Interviewer: Which surface of the target does this nanobody cover?

The target is BolA protein from Alphaproteobacteria: MTQSDNSPTVPVNAPQTGDRKTRIARILEQDLQPEILRIEDESHRHAGHGGWREGGETHYDIVVVASAFTGKSRIDRQRHINALLAEEFNTGLHALALTTLTPAEAAERGIA

The starting nanobody is: QVQLQESGGGLVQAGGSLRLSCAASGSISNIDATTWYRQAPGKQREWVATMYRNGIIYYASSVEGRFTLSRDNAKNTVYLQMNSLKPEDTAVYYCNLRQGSSGYWGQGTQVTVSS

Modelled complex:
């Protein structure tokens, strides 16, 4: 049978079959109640990956600004988010680029 | 002492529309996010949508394409326009408003969609 693991056939931004962005938004909103939440599907930068089941939703860039991060190390913040999104990793999320900031840190970096 | 007032709920037939409002009473500035939740009898509270201060909006999959958040900055009010309503949208709708580490909740407004 076909062991060809991927046919890169569906263009990025075909959100009809997937709602991973929406699930991530719900999970992070409910747990962290962030002041800023930006979620971008960056799967297009990794075209040719996951094409056997297209729709993208494999690579995300997330910026989370939350006062809940105050007093927590960057590593602890990332572990927390990775744990929250474990089921997404189990169901096709391959890579996550995280920016995790307190409101004070975000202000210093001009992220609003 | 900030209180939220949800309004616009009611009874509507399937396929109809309602517009919910969430307005703060009192002086509130620097609102970080406004979120709508809903809860039907016997079910867990369901996230519906969040609008962040910078205008970014996320919707639950069950309502995307049918519901639209908007804001009137002059009135400090957020609206949830609900189109193409279905019986499964029947619920009490709650507005949550966040400012820093503070969160404010309204009392809820009932939406009932008859078949």
């Amino acid at each position: 049978m076909t062991q060809s693991d991927n046919s890169p056939t569906v263009p990025v931004n075909a959100p009809q079959t997937g709602d991973r962005k929406t699930r991530i938004a719900r999970i992070l909103e409910q747990d962290l109640q962030p002041e800023i939440l930006r979620i971008e599907d960056e799967s297009h930068r990794h075209a040719g990956h996951g094409g056997w089941r297209e729709g993208g939703e494999t690579h995300y860039d997330i910026v989370v600004v939350a006062s809940a991060f105050t007093g927590k190390s960057r590593i602890d913040r990332q572990r927390h988010i990775n744990a929250l999104l474990a089921e997404e990793f189990n169901t096709g999320l391959h890579a996550l680029a995280l920016t995790t900031l307190t409101p004070a840190e975000a202000a210093e970096r001009g992220i609003a | 002492q900030v209180q939220l007032q949800e309004s616009g709920g009611g009874l509507v037939q399937a396929g109809g529309s309602l517009r919910l409002s969430c307005a703060a009473s009192g002086s509130i500035s620097n609102i970080d996010a406004t979120t709508w939740y809903r809860q039907a009898p016997g079910k867990q509270r369901e996230w519906v949508a969040t609008m962040y201060r910078n205008g970014i909006i996320y919707y639950a999959s069950s309502v995307e394409g049918r519901f639209t958040l908007s804001r009137d900055n002059a009135k400090n009010t957020v609206y949830l326009q609900m189109n193409s309503l279905k019986p499964e949208d029947t619920a009490v709708y709650y507005c949550n408003l966040r400012q820093g580490s503070s969160g404010y909740w309204g009392q809820g407004t009932q939406v009932t969609v008859s078949s």

Designer: It covers a helix, a neighboring strand and the loop between them. Every structure, gain and loss discussed here is a computational estimate, not a measurement.

Interviewer: In round one, how do the binder mutations N54→F and Y58→G affect recognition?

Designer: Both are in CDR2. N54 hydrogen-bonds to the backbone of target A112, while Y58 rests against target K21, A25, L37 and I39, bonding to the backbone of the last two. Predicted recognition suffers greatly, and no reliable pose emerges. Glycine probably leaves that patch uncovered, though either mutation could contribute.

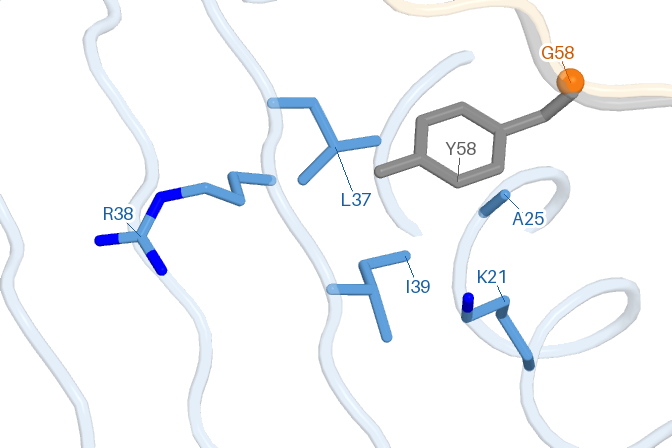
Y58→G near target K21, A25, L37 and I39, with the old side chain gray, the new orange and target residues blue. Throughout, dashed lines are the polar contacts of just the one model drawn; the discussion ignores those that don't recur across predictions.

Interviewer: Rank D32→F with R98→Y against the current lead, still the starting design.

Designer: D32 in CDR1 touches target E35. R98 in CDR3 forms a salt bridge with target E29 and bonds to the backbone of Q33 and P34. The lead is predicted to bind more strongly. The variant's placement is uncertain, but tyrosine cannot replace that charge pair.

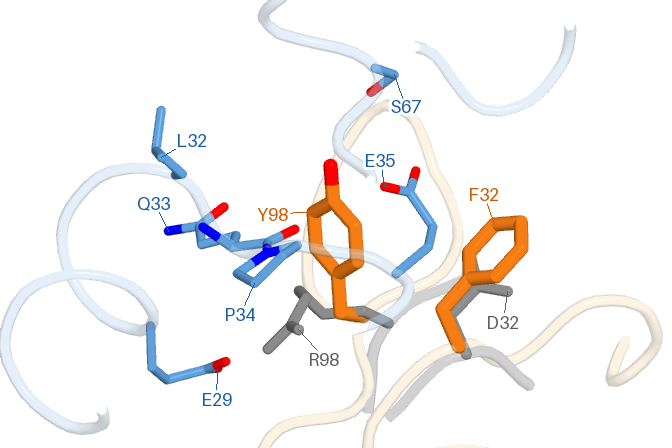
R98→Y and D32→F near target E29, Q33, P34 and E35.

Interviewer: Is T50→R with Y59→F tighter or looser?

Designer: In CDR2, T50 touches target E29 and Y59 grazes target T22. Much looser, by prediction, with no dependable pose. Arginine may be too bulky here despite its complementary charge.

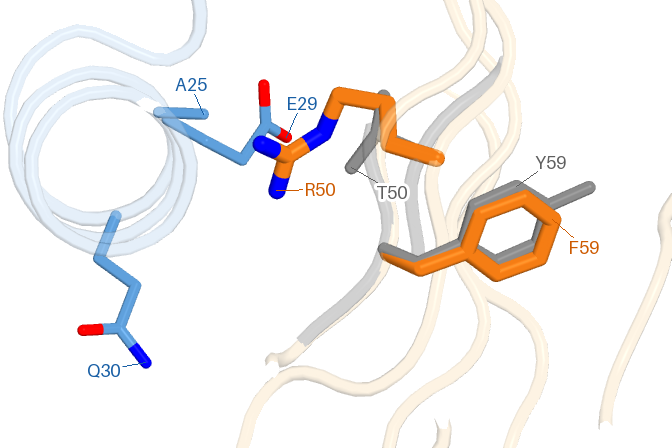
T50→R and Y59→F near target A25, E29 and Q30.

Interviewer: What do Y58→Q and G100→L do to recognition?

Designer: Y58 spans helix and strand, while G100 in CDR3 brushes target E35 and S67. Modeled recognition suffers. The new contacts are unclear, but glutamine presumably lacks the ring's broad packing surface.

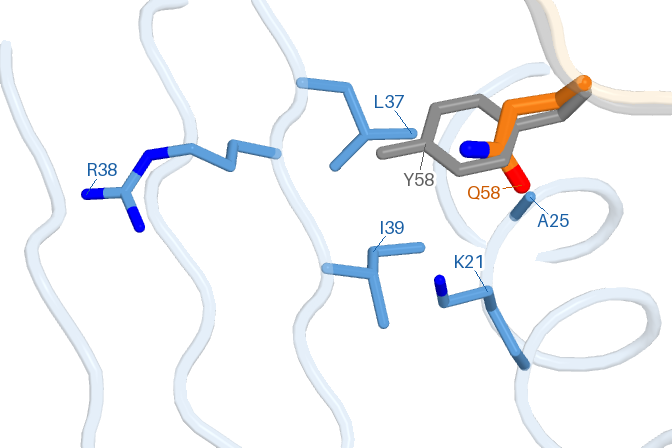
Y58→Q near target K21, A25, L37 and I39.

Interviewer: Which binds more strongly, the current lead or Y52→G with R98→W?

Designer: Y52 in CDR2 lies along target P34 through L37 and hydrogen-bonds to E29, which also pairs with binder R98. The lead, by a wide predicted margin. No clear pose appears, plausibly because E29 loses both partners.

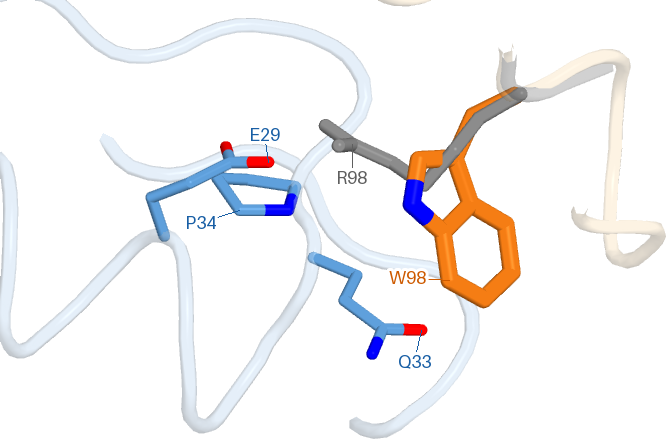
R98→W near target E29, Q33 and P34.

Interviewer: Does Y52→R with I56→F tighten or loosen binding?

Designer: Y52 bonds to target E29, and I56 in CDR2 leans on target R38. Computed binding is far looser, without a settled pose. Arginine may fit the tyrosine's site poorly, or phenylalanine may crowd the strand.

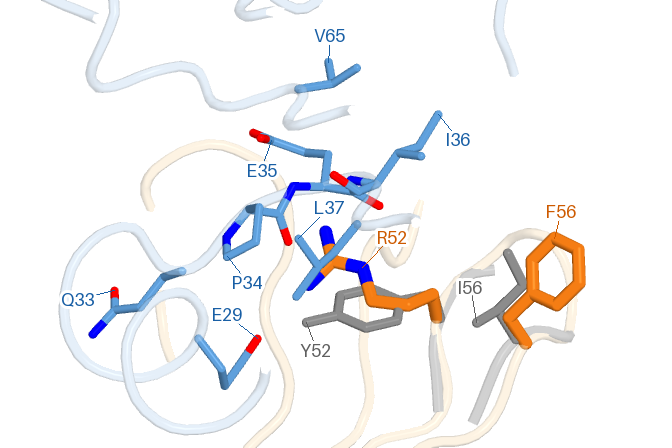
Y52→R and I56→F near target E29 and Q33 through L37.

Interviewer: Help me understand how N30→S, D32→N and S102→T affect recognition.

Designer: N30 in CDR1 and S102 in CDR3 make no steady contact, while D32 sits against the similarly negative target E35. Predicted recognition improves greatly, and this becomes the current lead. N32 still touches E35, and the other two stay clear. Relief of charge repulsion is the likeliest reason, although that mutation is never tested alone.

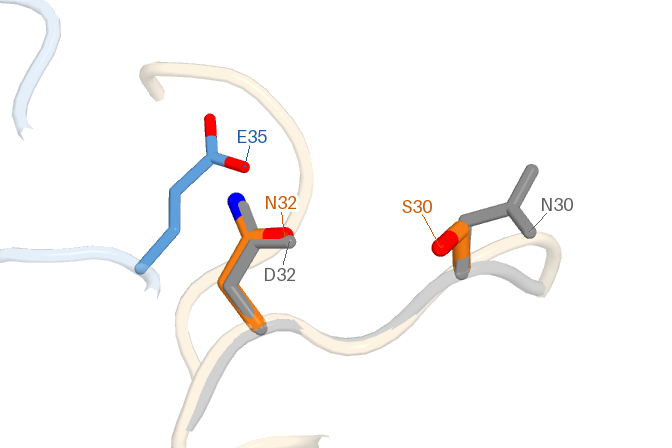
D32→N and N30→S, shown with target E35.

Interviewer: How does the combination N32→K, Y58→F and Y59→V rank against that lead?

Designer: N32 touches target E35, Y58 bonds to the strand's backbone, and Y59 skims target T22. The lead is predicted to be far stronger, and the variant cannot be placed reliably. Phenylalanine keeps the ring but lacks the hydrogen-bonding hydroxyl, which may matter, as may the other mutations.

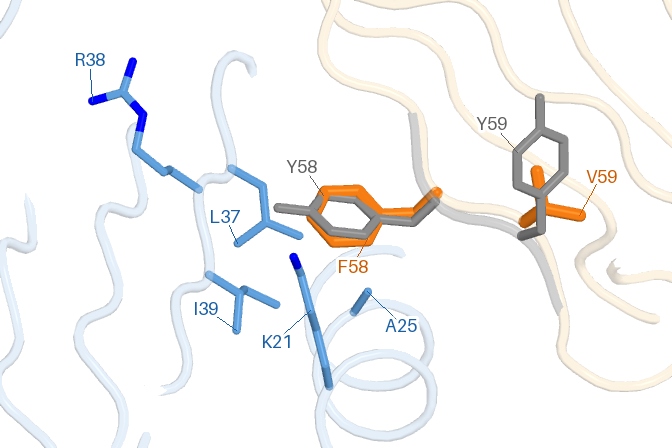
Y58→F and Y59→V near target K21, A25, L37 and I39.

Interviewer: Tighter or looser with Y52→M and R98→H?

Designer: Both original residues engage target E29 and P34. Much looser in the prediction, with no trustworthy pose. Methionine lacks a hydroxyl and histidine is short and mostly neutral, so E29 is probably left poorly paired.

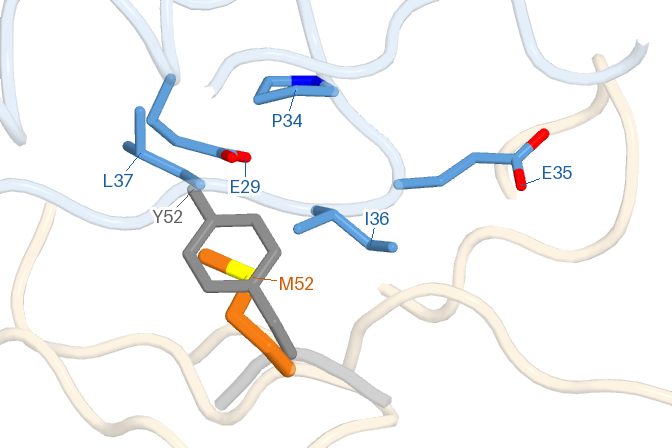
Y52→M near target E29 and P34 through L37.

Interviewer: How does recognition respond to Y58→W and Y59→R?

Designer: Y58 packs against and bonds to target L37 and I39, and Y59 grazes target T22. Predicted recognition falls sharply. W58 keeps the L37 bond but loses the L37 packing and the I39 bond. R59 still only grazes T22, and binder N54 regains a bond to target A112. The larger ring seems a poorer fit.

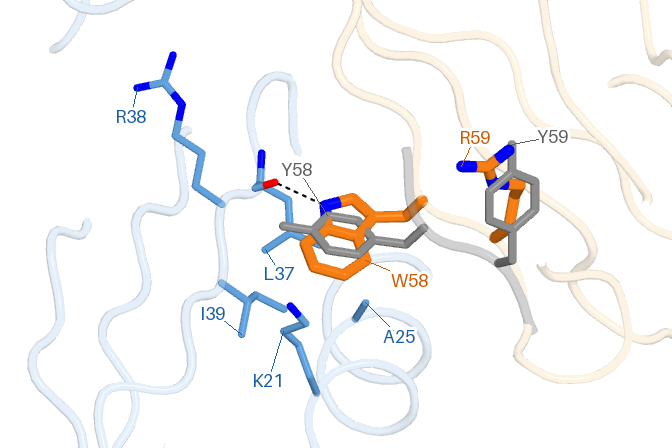
Y58→W and Y59→R near target K21, A25, L37 and I39.

Interviewer: Rank I56→S with G103→S against the current lead.

Designer: I56 rests on target R38, while G103 in CDR3 has no stable contact. The variant is predicted to be stronger and becomes the lead. S56 hydrogen-bonds to the backbone of target L37, binder R53 gains a backbone-to-backbone bond with target E35, and binder N54 meets target I36. S103 stays clear. A small polar residue at 56 may let CDR2 settle along the strand.

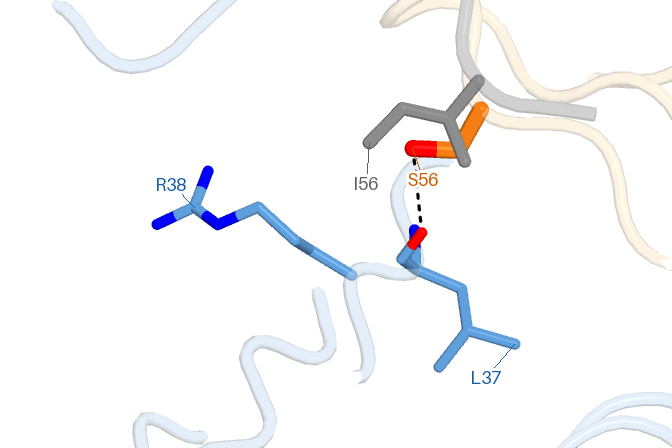
I56→S near target L37 and R38.

Interviewer: Relative to that lead, is Y58→M with S101→R tighter or looser?

Designer: Y58 bonds to target I39, and S101 in CDR3 has no regular partner. Far looser, as modeled. M58 packs without that bond, and the pose shifts. R101 bonds to target S67 and the framework gains contacts with target T22 and R26, but contacts with P34 and E35 are lost. The additions apparently fail to compensate.

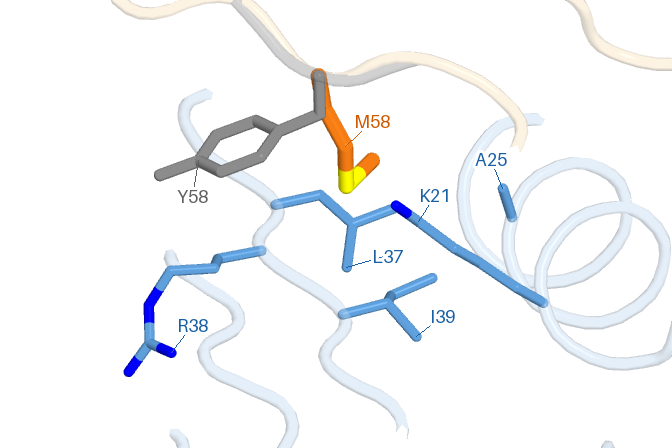
Y58→M near target K21, L37, R38 and I39.

Interviewer: What happens to recognition with T35→L, S101→P and S103→D?

Designer: T35 in CDR1 just reaches target E29, and neither serine has a steady contact. Computed recognition suffers badly, leaving no reliable pose. Those sparse contacts do not explain why.

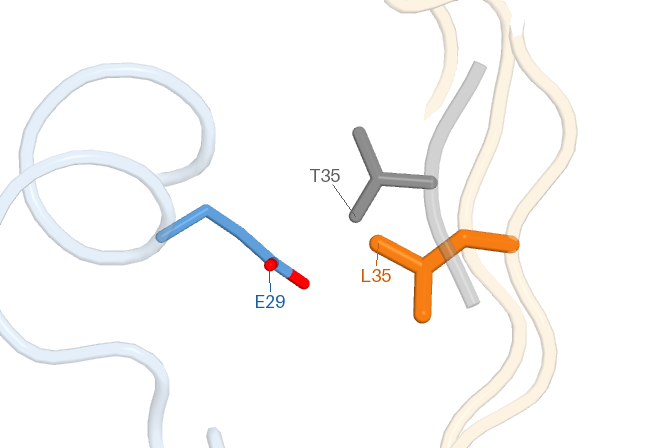
T35→L near target E29.

Interviewer: Which is stronger, the current lead or R53→E with Y58→T and R98→Y?

Designer: R53 in CDR2 and R98 form salt bridges with target E35 and E29 respectively, and Y58 covers the patch around target I39. The predictions heavily favor the lead. The variant has no clear pose, probably because it sacrifices both bridges and the ring at 58 while putting an acid near E35.

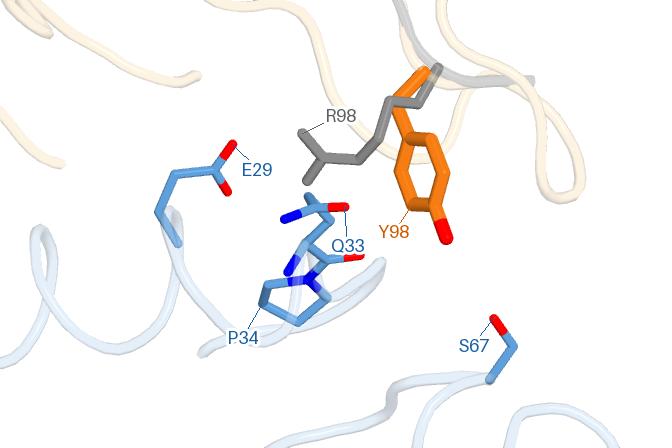
R98→Y near target E29, Q33, P34 and S67.

Interviewer: Do T50→K and S103→R make a tighter or looser binder?

Designer: T50 now only brushes target E29, and S103 makes no lasting contact. A much looser one is expected, with its placement unresolved. As with arginine earlier, position 50 may lack room for a long, charged side chain.

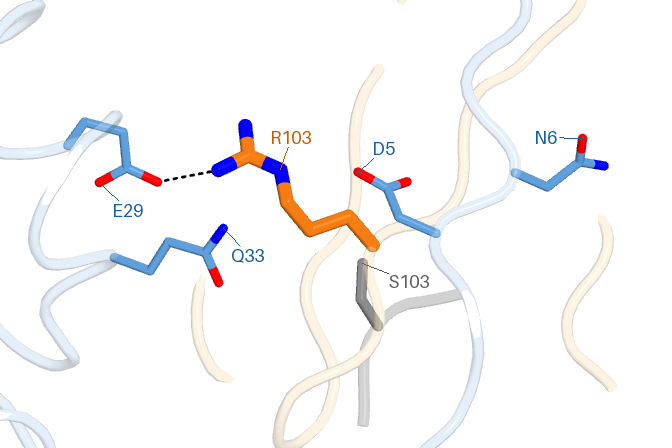
S103→R, shown with target D5, N6, E29 and Q33.

Interviewer: How do Y59→G and S101→D affect recognition?

Designer: Y59 skims target T22, while S101 has no steady partner. Predicted recognition improves, and both mutations carry forward. The pose shifts, with G59 lightly touching T22 and D101 grazing target S67. Such faint contacts leave the gain unexplained.

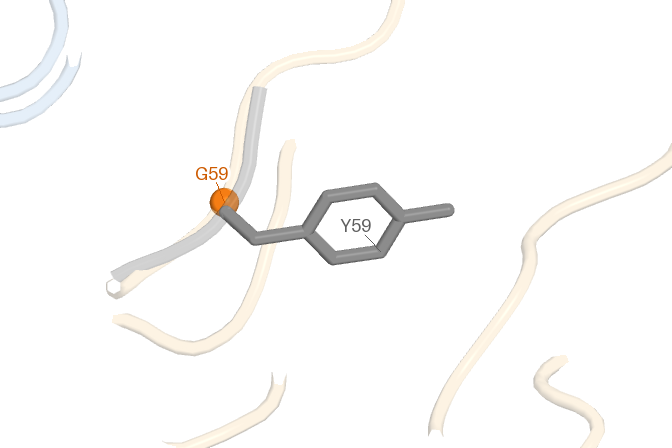
Y59→G, with no target residue close enough to draw.

Interviewer: Rank Y52→R with G59→W against this lead.

Designer: Y52 bonds to target E29 and packs against it, P34, E35 and L37, while G59 brushes target T22. The lead is predicted to bind far more strongly. The variant lacks a dependable pose, again suggesting that positive charge cannot replace tyrosine's fit, though the tryptophan may also hurt.

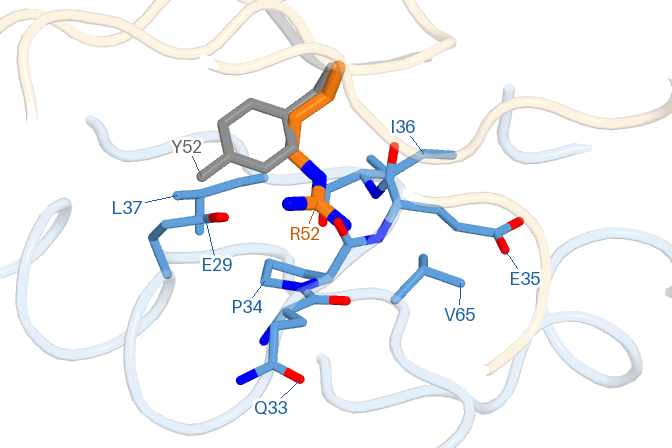
Y52→R near target E29 and Q33 through L37.

Interviewer: Which design comes out best overall?

Designer: The one carrying N30→S, D32→N, I56→S, Y59→G, S101→D, S102→T and G103→S. It is predicted to bind far better than the start, with a confidently modeled interface.

Its sequence is: QVQLQESGGGLVQAGGSLRLSCAASGSISSINATTWYRQAPGKQREWVATMYRNGSIYGASSVEGRFTLSRDNAKNTVYLQMNSLKPEDTAVYYCNLRQGDTSYWGQGTQVTVSS

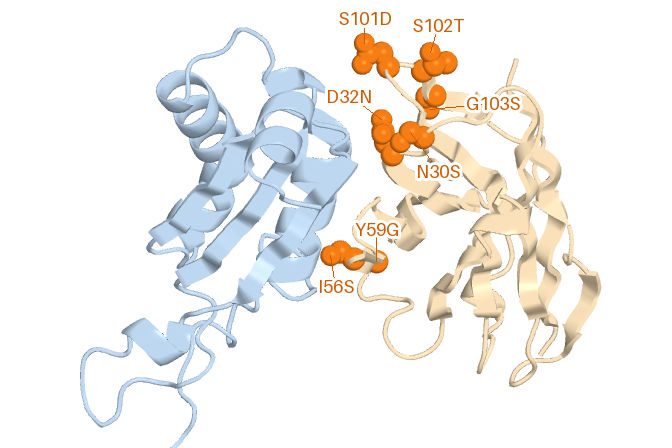
The final complex, with the target pale blue, the binder pale orange and side chains that differ from the start as orange spheres.

Interviewer: So what does this target want from a binder?

Designer: The predictions favor tyrosines at binder positions 52 and 58, each combining ring packing with a hydrogen bond, to target E29 and the I39 backbone respectively. They favor arginines at 98 and 53 to pair with target E29 and E35. Around these sit a neutral amide at 32 and a small hydrogen-bonding side chain at 56, with binder N54 against target I36 and framework W47 against target R26.

They disfavor replacing those tyrosines or R98, placing acids beside target E35, and putting long basic residues at binder position 50. Because every round combines mutations, each of these preferences remains an inference.